Scientist: The target is Surface-adhesin protein E-like domain-containing protein, from a Sphingomonadales bacterium.

Target sequence: MPLLLAISALISAPIAADPRWHRIAGDEYSVFYVEASTIRNEGGIRTAMTLTANAQPSDSGAYNIIVAVEYNCAAGSYRDMLFNYLDNDGNVLRKEEAQSGPAFRTPKPGSFNDLMMRFVCSGEGGTRVDEPLGDADSWFASH

Starting minibinder: DIIEKVRRVVKRYFKNIFPVIDAEQDGDNVKVYLSDFGKKTLTLTINKNDDSDTIFRKLRQLYMDL

Backbone model:
Amino acid sequence: MPLLLAISALISAPIAADPRWHRIAGDEYSVFYVEASTIRNEGGIRTAMTLTANAQPSDSGAYNIIVAVEYNCAAGSYRDMLFNYLDNDGNVLRKEEAQSGPAFRTPKPGSFNDLMMRFVCSGEGGTRVDEPLGDADSWFASH
Amino acid sequence: DIIEKVRRVVKRYFKNIFPVIDAEQDGDNVKVYLSDFGKKTLTLTINKNDDSDTIFRKLRQLYMDL
Repeated sequence: MPLLLAISALISAPIAADPRWHRIAGDEYSVFYVEASTIRNEGGIRTAMTLTANAQPSDSGAYNIIVAVEYNCAAGSYRDMLFNYLDNDGNVLRKEEAQSGPAFRTPKPGSFNDLMMRFVCSGEGGTRVDEPLGDADSWFASH
Repeated sequence: DIIEKVRRVVKRYFKNIFPVIDAEQDGDNVKVYLSDFGKKTLTLTINKNDDSDTIFRKLRQLYMDL
């Protein structure tokens, strides 16, 4: 009797803790990051984990929103798929899914969403940072 | 009052860079018209039951697209 086939390593653990966070853009209200190690290509769509840090917390206490974004790089468009609202310590306060089948949107050239898309699609721009929550605190202190 | 929620979110997070010009009801939704400082009118569709976080998220999208 040969060995039983024992394959179903379907599920890998989340990406090992070697994240590659990049600050893309910001102002005195918000600063935006992409985690480059999460960028995946799937059928002409790139997906990425992004983070928005806010200068002010939301009514629920969220200083940060993790957003899963789909980029259609050929069309130059994006859509937001999932939102995790986080406090300043990284605890998830609230999760929200986009409506079923959200539409892709084309950002204006030079907008924050355009800069995010240029980084995800072409590697353009961005500044490597150790981790986004501490980086955002320093950002708002100097802006 | 959902319009007042929108105004509060704008005032808190965006310092009135998107003043509400007008709003019109469309069933369970409200179409909100916002100023982009005279360049053009921006529009936002919100549901009557949207909370402040959802309103902020929708406004953030407009903001990031400018």

Colleague: All structures and outcomes here are computed predictions, not measurements.

Scientist: The first design makes K15P and R60V. The binder's loop residue K15 touches target Y29, while R60, in helix 2, contacts target T52 and salt-bridges D80. Does binding rise?

Colleague: Yes, it is predicted to rise, making this the current lead. P15 still touches Y29, V60 grazes target F32, T52 and N54, and binder R57 gains a hydrogen bond to target Y85. Proline may stiffen the loop, but neither edit is isolated.

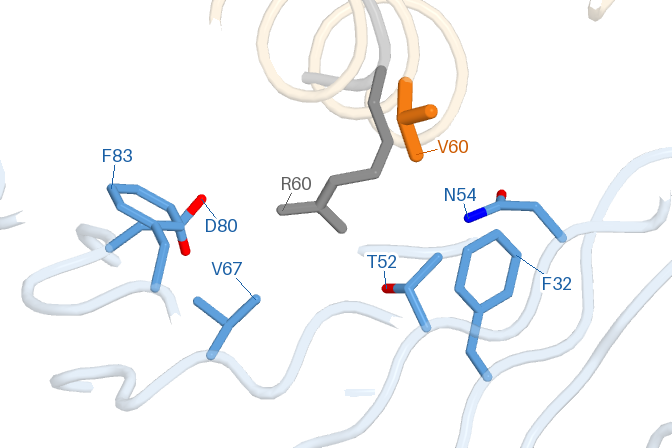
R60V near target F32, T52, N54 and D80, with the old side chain gray, the new orange and target residues blue. Throughout, dashed lines are the polar contacts of just the one model drawn; the discussion ignores those that don't recur across predictions.

Scientist: What do F14W and R57E do to the interaction? Loop residue F14 touches target Y29; R57, in helix 2, contacts target F83 and Y85 and salt-bridges E96.

Colleague: The predicted interaction loosens sharply, with no reliable placement for the binder. Glutamate would probably repel E96, though the tryptophan may contribute.

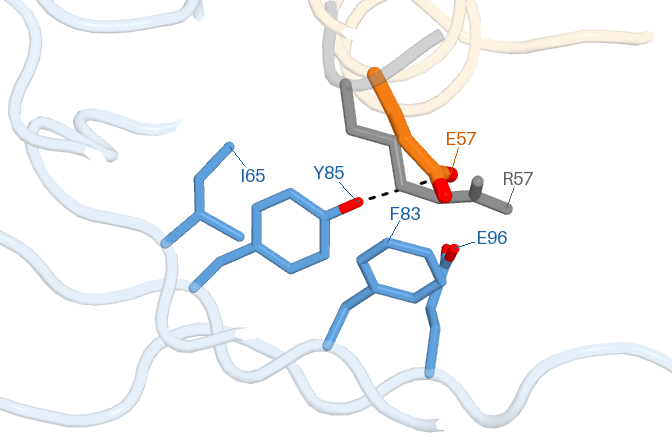
R57E near target F83, Y85 and E96.

Scientist: Is R57Y with L66I a downgrade? It replaces the same arginine, plus the terminal leucine that brushes target K108 and S111.

Colleague: Yes, a large predicted downgrade. Y57 rests against target I65 and Y85, while I66 remains marginal. Losing the E96 salt bridge is the likely cost, and binder D53 also loses its backbone hydrogen bond to Y85.

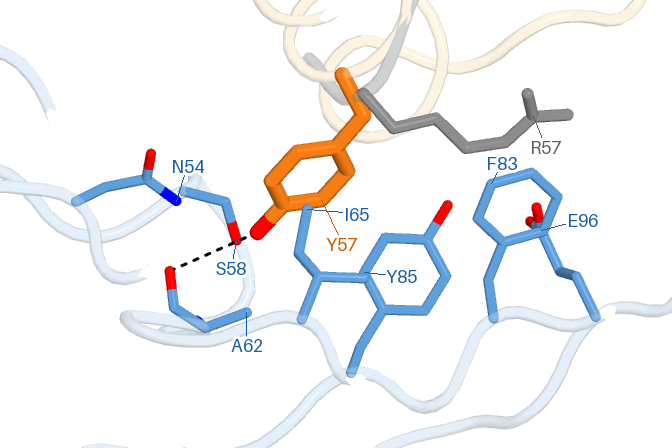
R57Y near target I65, Y85 and E96.

Scientist: Y63, in helix 2, touches target D27 and F112 and hydrogen-bonds to D27. Does Y63F raise binding?

Colleague: No, predicted binding falls. The ring keeps both neighbours, so the missing hydroxyl and its bond to D27 probably explain it.

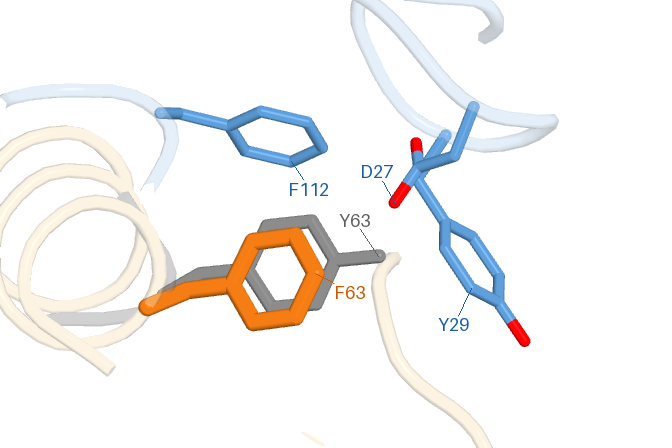
Y63F near target D27 and F112.

Scientist: What about D65N with that marginal leucine's edit, L66I? D65, ending helix 2, hydrogen-bonds to target Y78 and N113 and salt-bridges R105.

Colleague: The modelled interaction is much looser, and the binder's position becomes uncertain. Leaving R105 without an acidic partner may be responsible, though L66I could contribute.

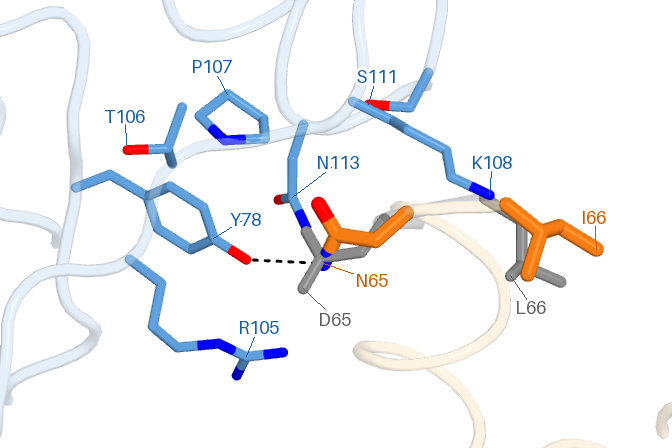
D65N and L66I near target Y78, R105, K108 and N113.

Scientist: Is Y63R, replacing the tyrosine bonded to target D27, a downgrade?

Colleague: No, a predicted lateral move, so the current lead stays. R63 salt-bridges D27 and touches target Y29 instead of F112, while hydrogen bonds elsewhere reshuffle. Tyrosine and arginine both give D27 a polar partner, which may be what phenylalanine lacks.

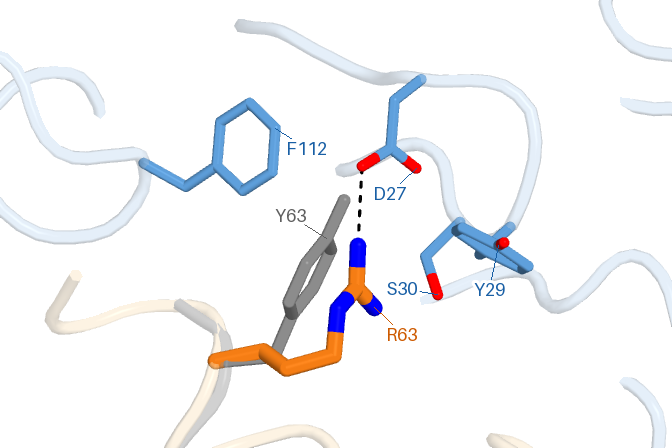
Y63R near target D27, Y29 and F112.

Scientist: Does binding rise with T54Y and R57V? In helix 2, T54 hydrogen-bonds to target R94 and E96, and R57 salt-bridges E96.

Colleague: No, it is predicted to fall steeply. Y54 touches E96, and V57 touches target F83 and Y85, but all those polar links vanish. Nonpolar contact seems a poor substitute around this glutamate.

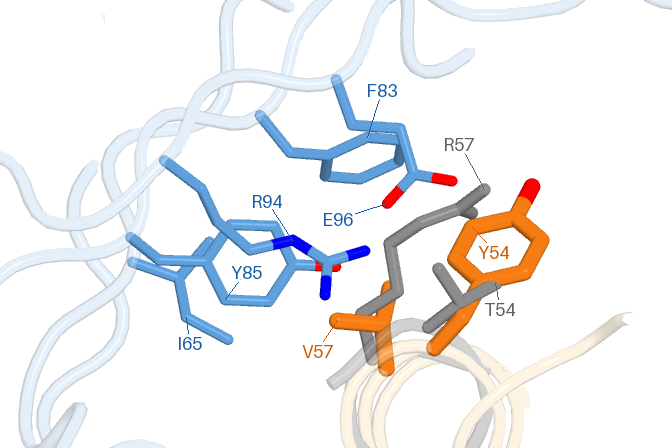
T54Y and R57V near target F83, Y85, R94 and E96.

Scientist: Y13, in helix 1, lies along target Q56, P57 and S58, hydrogen-bonding to the backbone of the latter two. What does Y13N do?

Colleague: It greatly tightens the predicted interaction, giving a new current lead. N13 bonds to the backbone of Q56 and P57, binder R8 gains a salt bridge to target D59, and binder R12 now touches Q56. The small amide may let the helix settle against this loop.

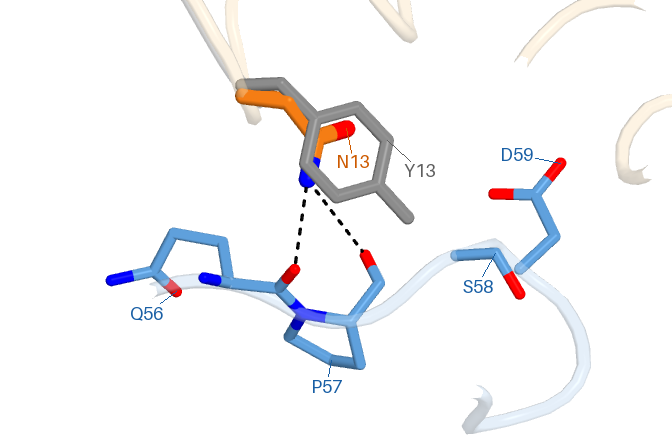
Y13N near target Q56, P57, S58 and D59.

Scientist: Is F56H with Q61W a downgrade? In helix 2, F56 touches target N54, S58 and I65; Q61 hydrogen-bonds to target D80 and touches R105.

Colleague: Yes, a large one in the predictions. H56 keeps only N54, W61 trades D80 for target Y78, and several backbone hydrogen bonds elsewhere disappear. Histidine may be too small and polar beside I65, or tryptophan too bulky.

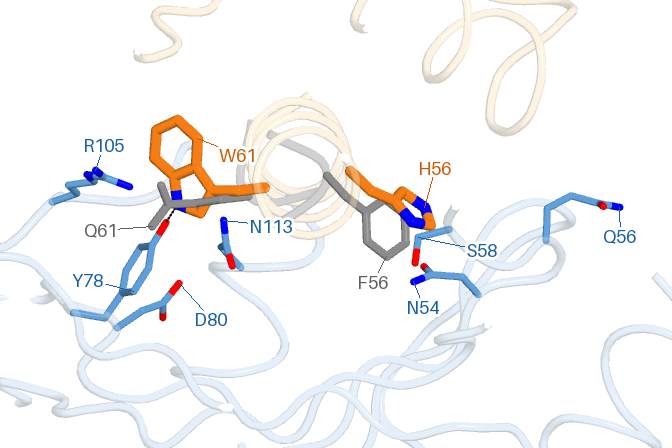
F56H and Q61W near target N54, S58, Y78, D80 and R105.

Scientist: Does binding rise if Q61W comes with L66E instead, changing the leucine that skims target K108?

Colleague: No, predicted binding drops far. E66 salt-bridges K108 and W61 rests against target Y78 and R105, but the D80 bond is lost and binder R57 lies less closely against target E96. The tryptophan, shared by both designs, is the likelier culprit.

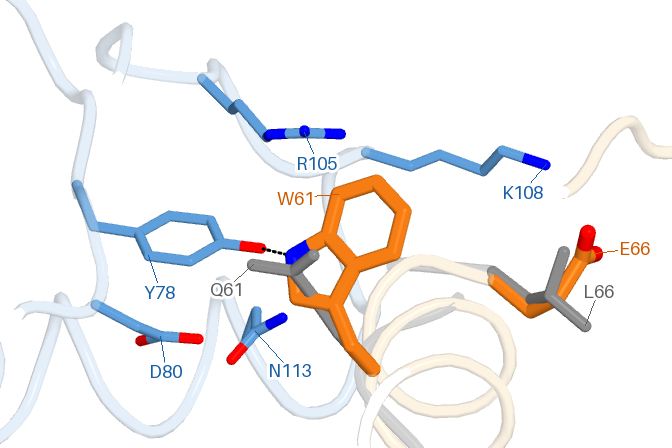
Q61W and L66E near target Y78, D80, R105 and K108.

Scientist: What do N13Q, D53Q and M64S do? N13 holds the target's Q56–P57 backbone. In helix 2, D53 hydrogen-bonds to target S58, S60 and Y85, and M64 nestles against target F32, F112 and N113.

Colleague: They greatly loosen the predicted interaction, leaving no dependable arrangement. Serine would leave the aromatic pocket underfilled, and the longer glutamines might overshoot their partners, but the effects can't be separated.

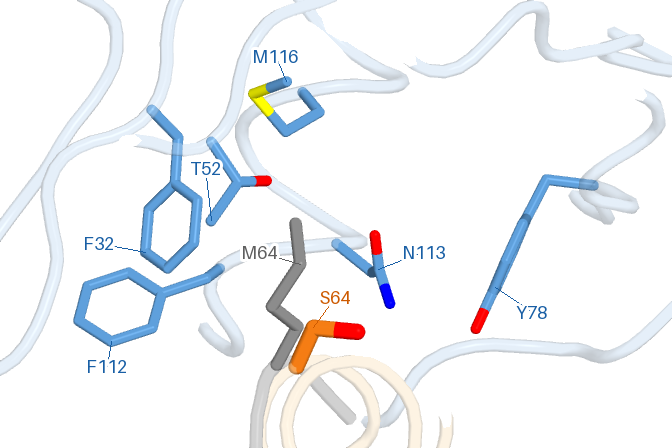
M64S near target F32, F112 and N113, with the variant overlaid on the earlier design's pose.

Scientist: Is combining I17S, V60I and D65P a downgrade? Loop residue I17 touches target Y29, V60 grazes target T52 and N54, and D65 links target Y78, R105 and N113.

Colleague: Yes, a large predicted downgrade, without a trustworthy complex. Proline cannot make aspartate's polar contacts and may distort the helix end, while serine offers Y29 little surface.

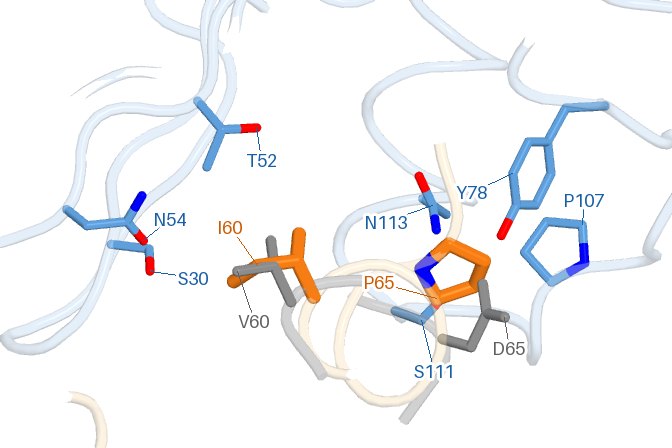
D65P and V60I near target T52, N54, Y78 and N113, with the variant overlaid on the earlier design's pose.

Scientist: Does binding rise with R12W and L66F? R12, in helix 1, contacts target Q56 through S58 and salt-bridges D59; L66 makes little contact.

Colleague: No, it is expected to fall. W12 keeps Q56 and a bond to P57's backbone, while F66 stays marginal. The lost pairing with D59 probably matters.

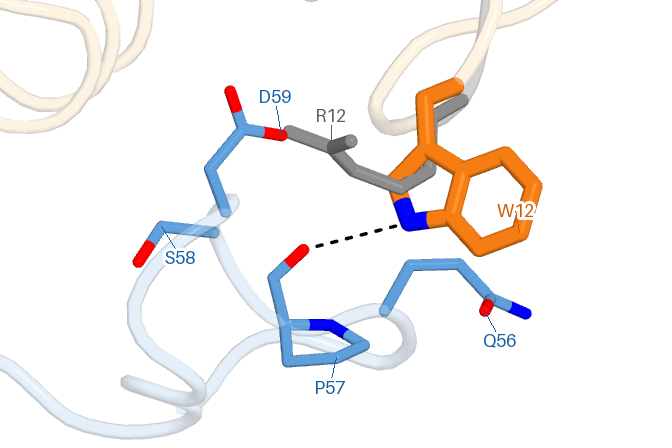
R12W near target Q56, P57, S58 and D59.

Scientist: What do N13E, F14G and I17V do? N13 bonds to the target's Q56–P57 backbone, and the two loop residues touch target Y29.

Colleague: The predicted interaction loosens severely, and the binder can't be placed reliably. Glutamate cannot donate hydrogen bonds as asparagine does, and glycine removes a ring from beside Y29; either could explain it.

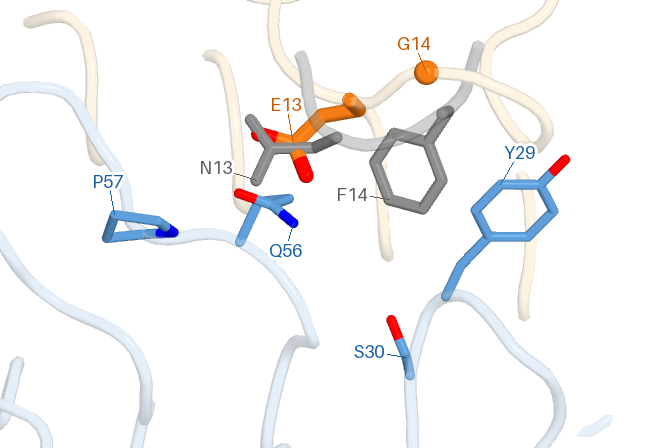
N13E and F14G near target Y29, Q56 and P57, with the variant overlaid on the earlier design's pose.

Scientist: Is Q61D with D65N a downgrade? Q61 bonds to target D80 and touches R105, which D65 salt-bridges.

Colleague: No, a predicted upgrade, and it becomes the current lead. D61 takes over the R105 salt bridge despite sitting near the like-charged D80, and both new residues hydrogen-bond to target Y78 and N113. D65N apparently works when another acid serves R105, which the design pairing it with L66I lacks.

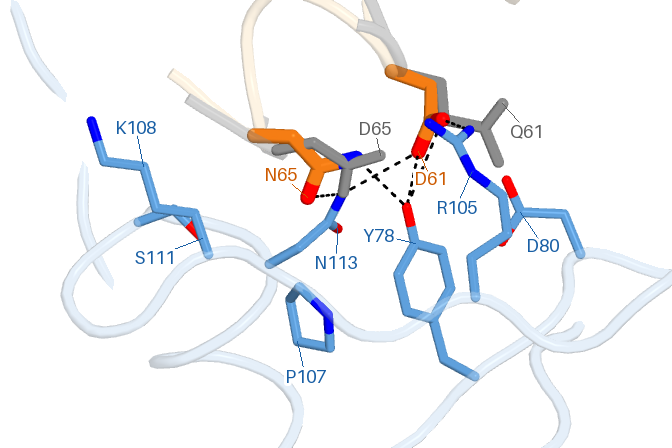
Q61D and D65N near target Y78, D80, R105 and N113.

Scientist: Does binding rise with R8K, I17V and Y33F? R8, in helix 1, salt-bridges target D59; I17 touches target Y29; Y33, in strand 2, has no consistent target contact.

Colleague: Yes, predicted binding rises, and all three are kept. K8 retains the salt bridge and also lies against D59, V17 still touches Y29, and F33 remains outside the interface. Such small contact changes don't clearly explain the gain.

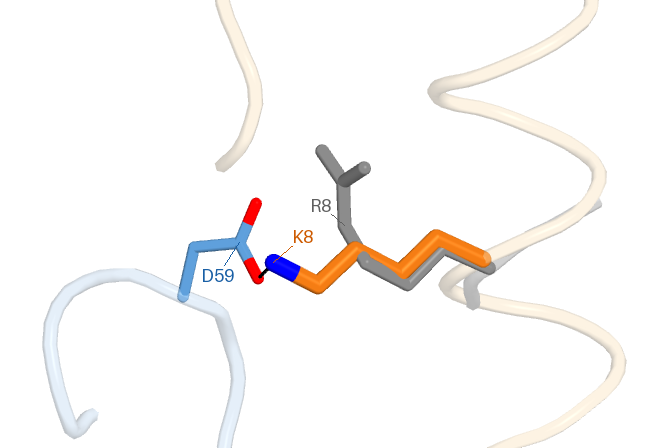
R8K near target D59.

Scientist: Which design is best overall?

Colleague: That last one, predicted to bind far better than the start, with a confidently modelled interface. It carries R8K, Y13N, K15P, I17V, Y33F, R60V, Q61D and D65N.

Its sequence: DIIEKVRKVVKRNFPNVFPVIDAEQDGDNVKVFLSDFGKKTLTLTINKNDDSDTIFRKLVDLYMNL

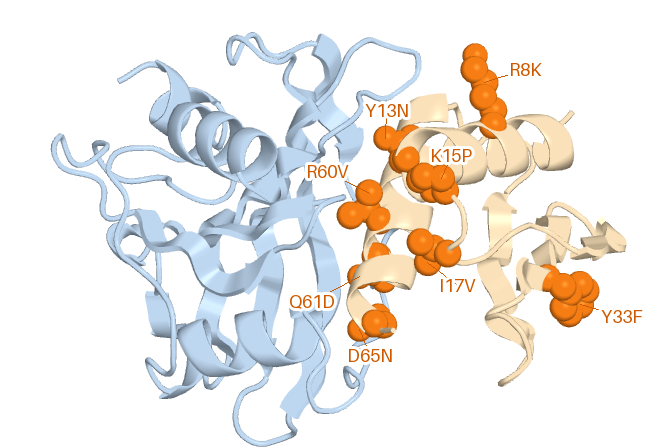
The final complex, with the target pale blue, the binder pale orange and side chains differing from the start as orange spheres.

Scientist: So what does this target want?

Colleague: The predictions favor positive binder residues facing its acids: K8 and R12 at target D59, and R57 at target E96. Target R105 prefers an acid at binder position 61 or 65, and target D27 a polar partner, tyrosine or arginine, at 63. The clearest single gain comes from a small amide at 13, against the backbone around target Q56.

With less isolated evidence, they favor keeping the binder's hydrogen-bonding D53 and T54, and its nonpolar contacts: F56 against target I65, M64 against target F32 and F112, and F14, P15 and V17 around target Y29. They disfavor replacing R57, putting tryptophan at 61, removing the hydroxyl at 63, or leaving target R105 unpaired.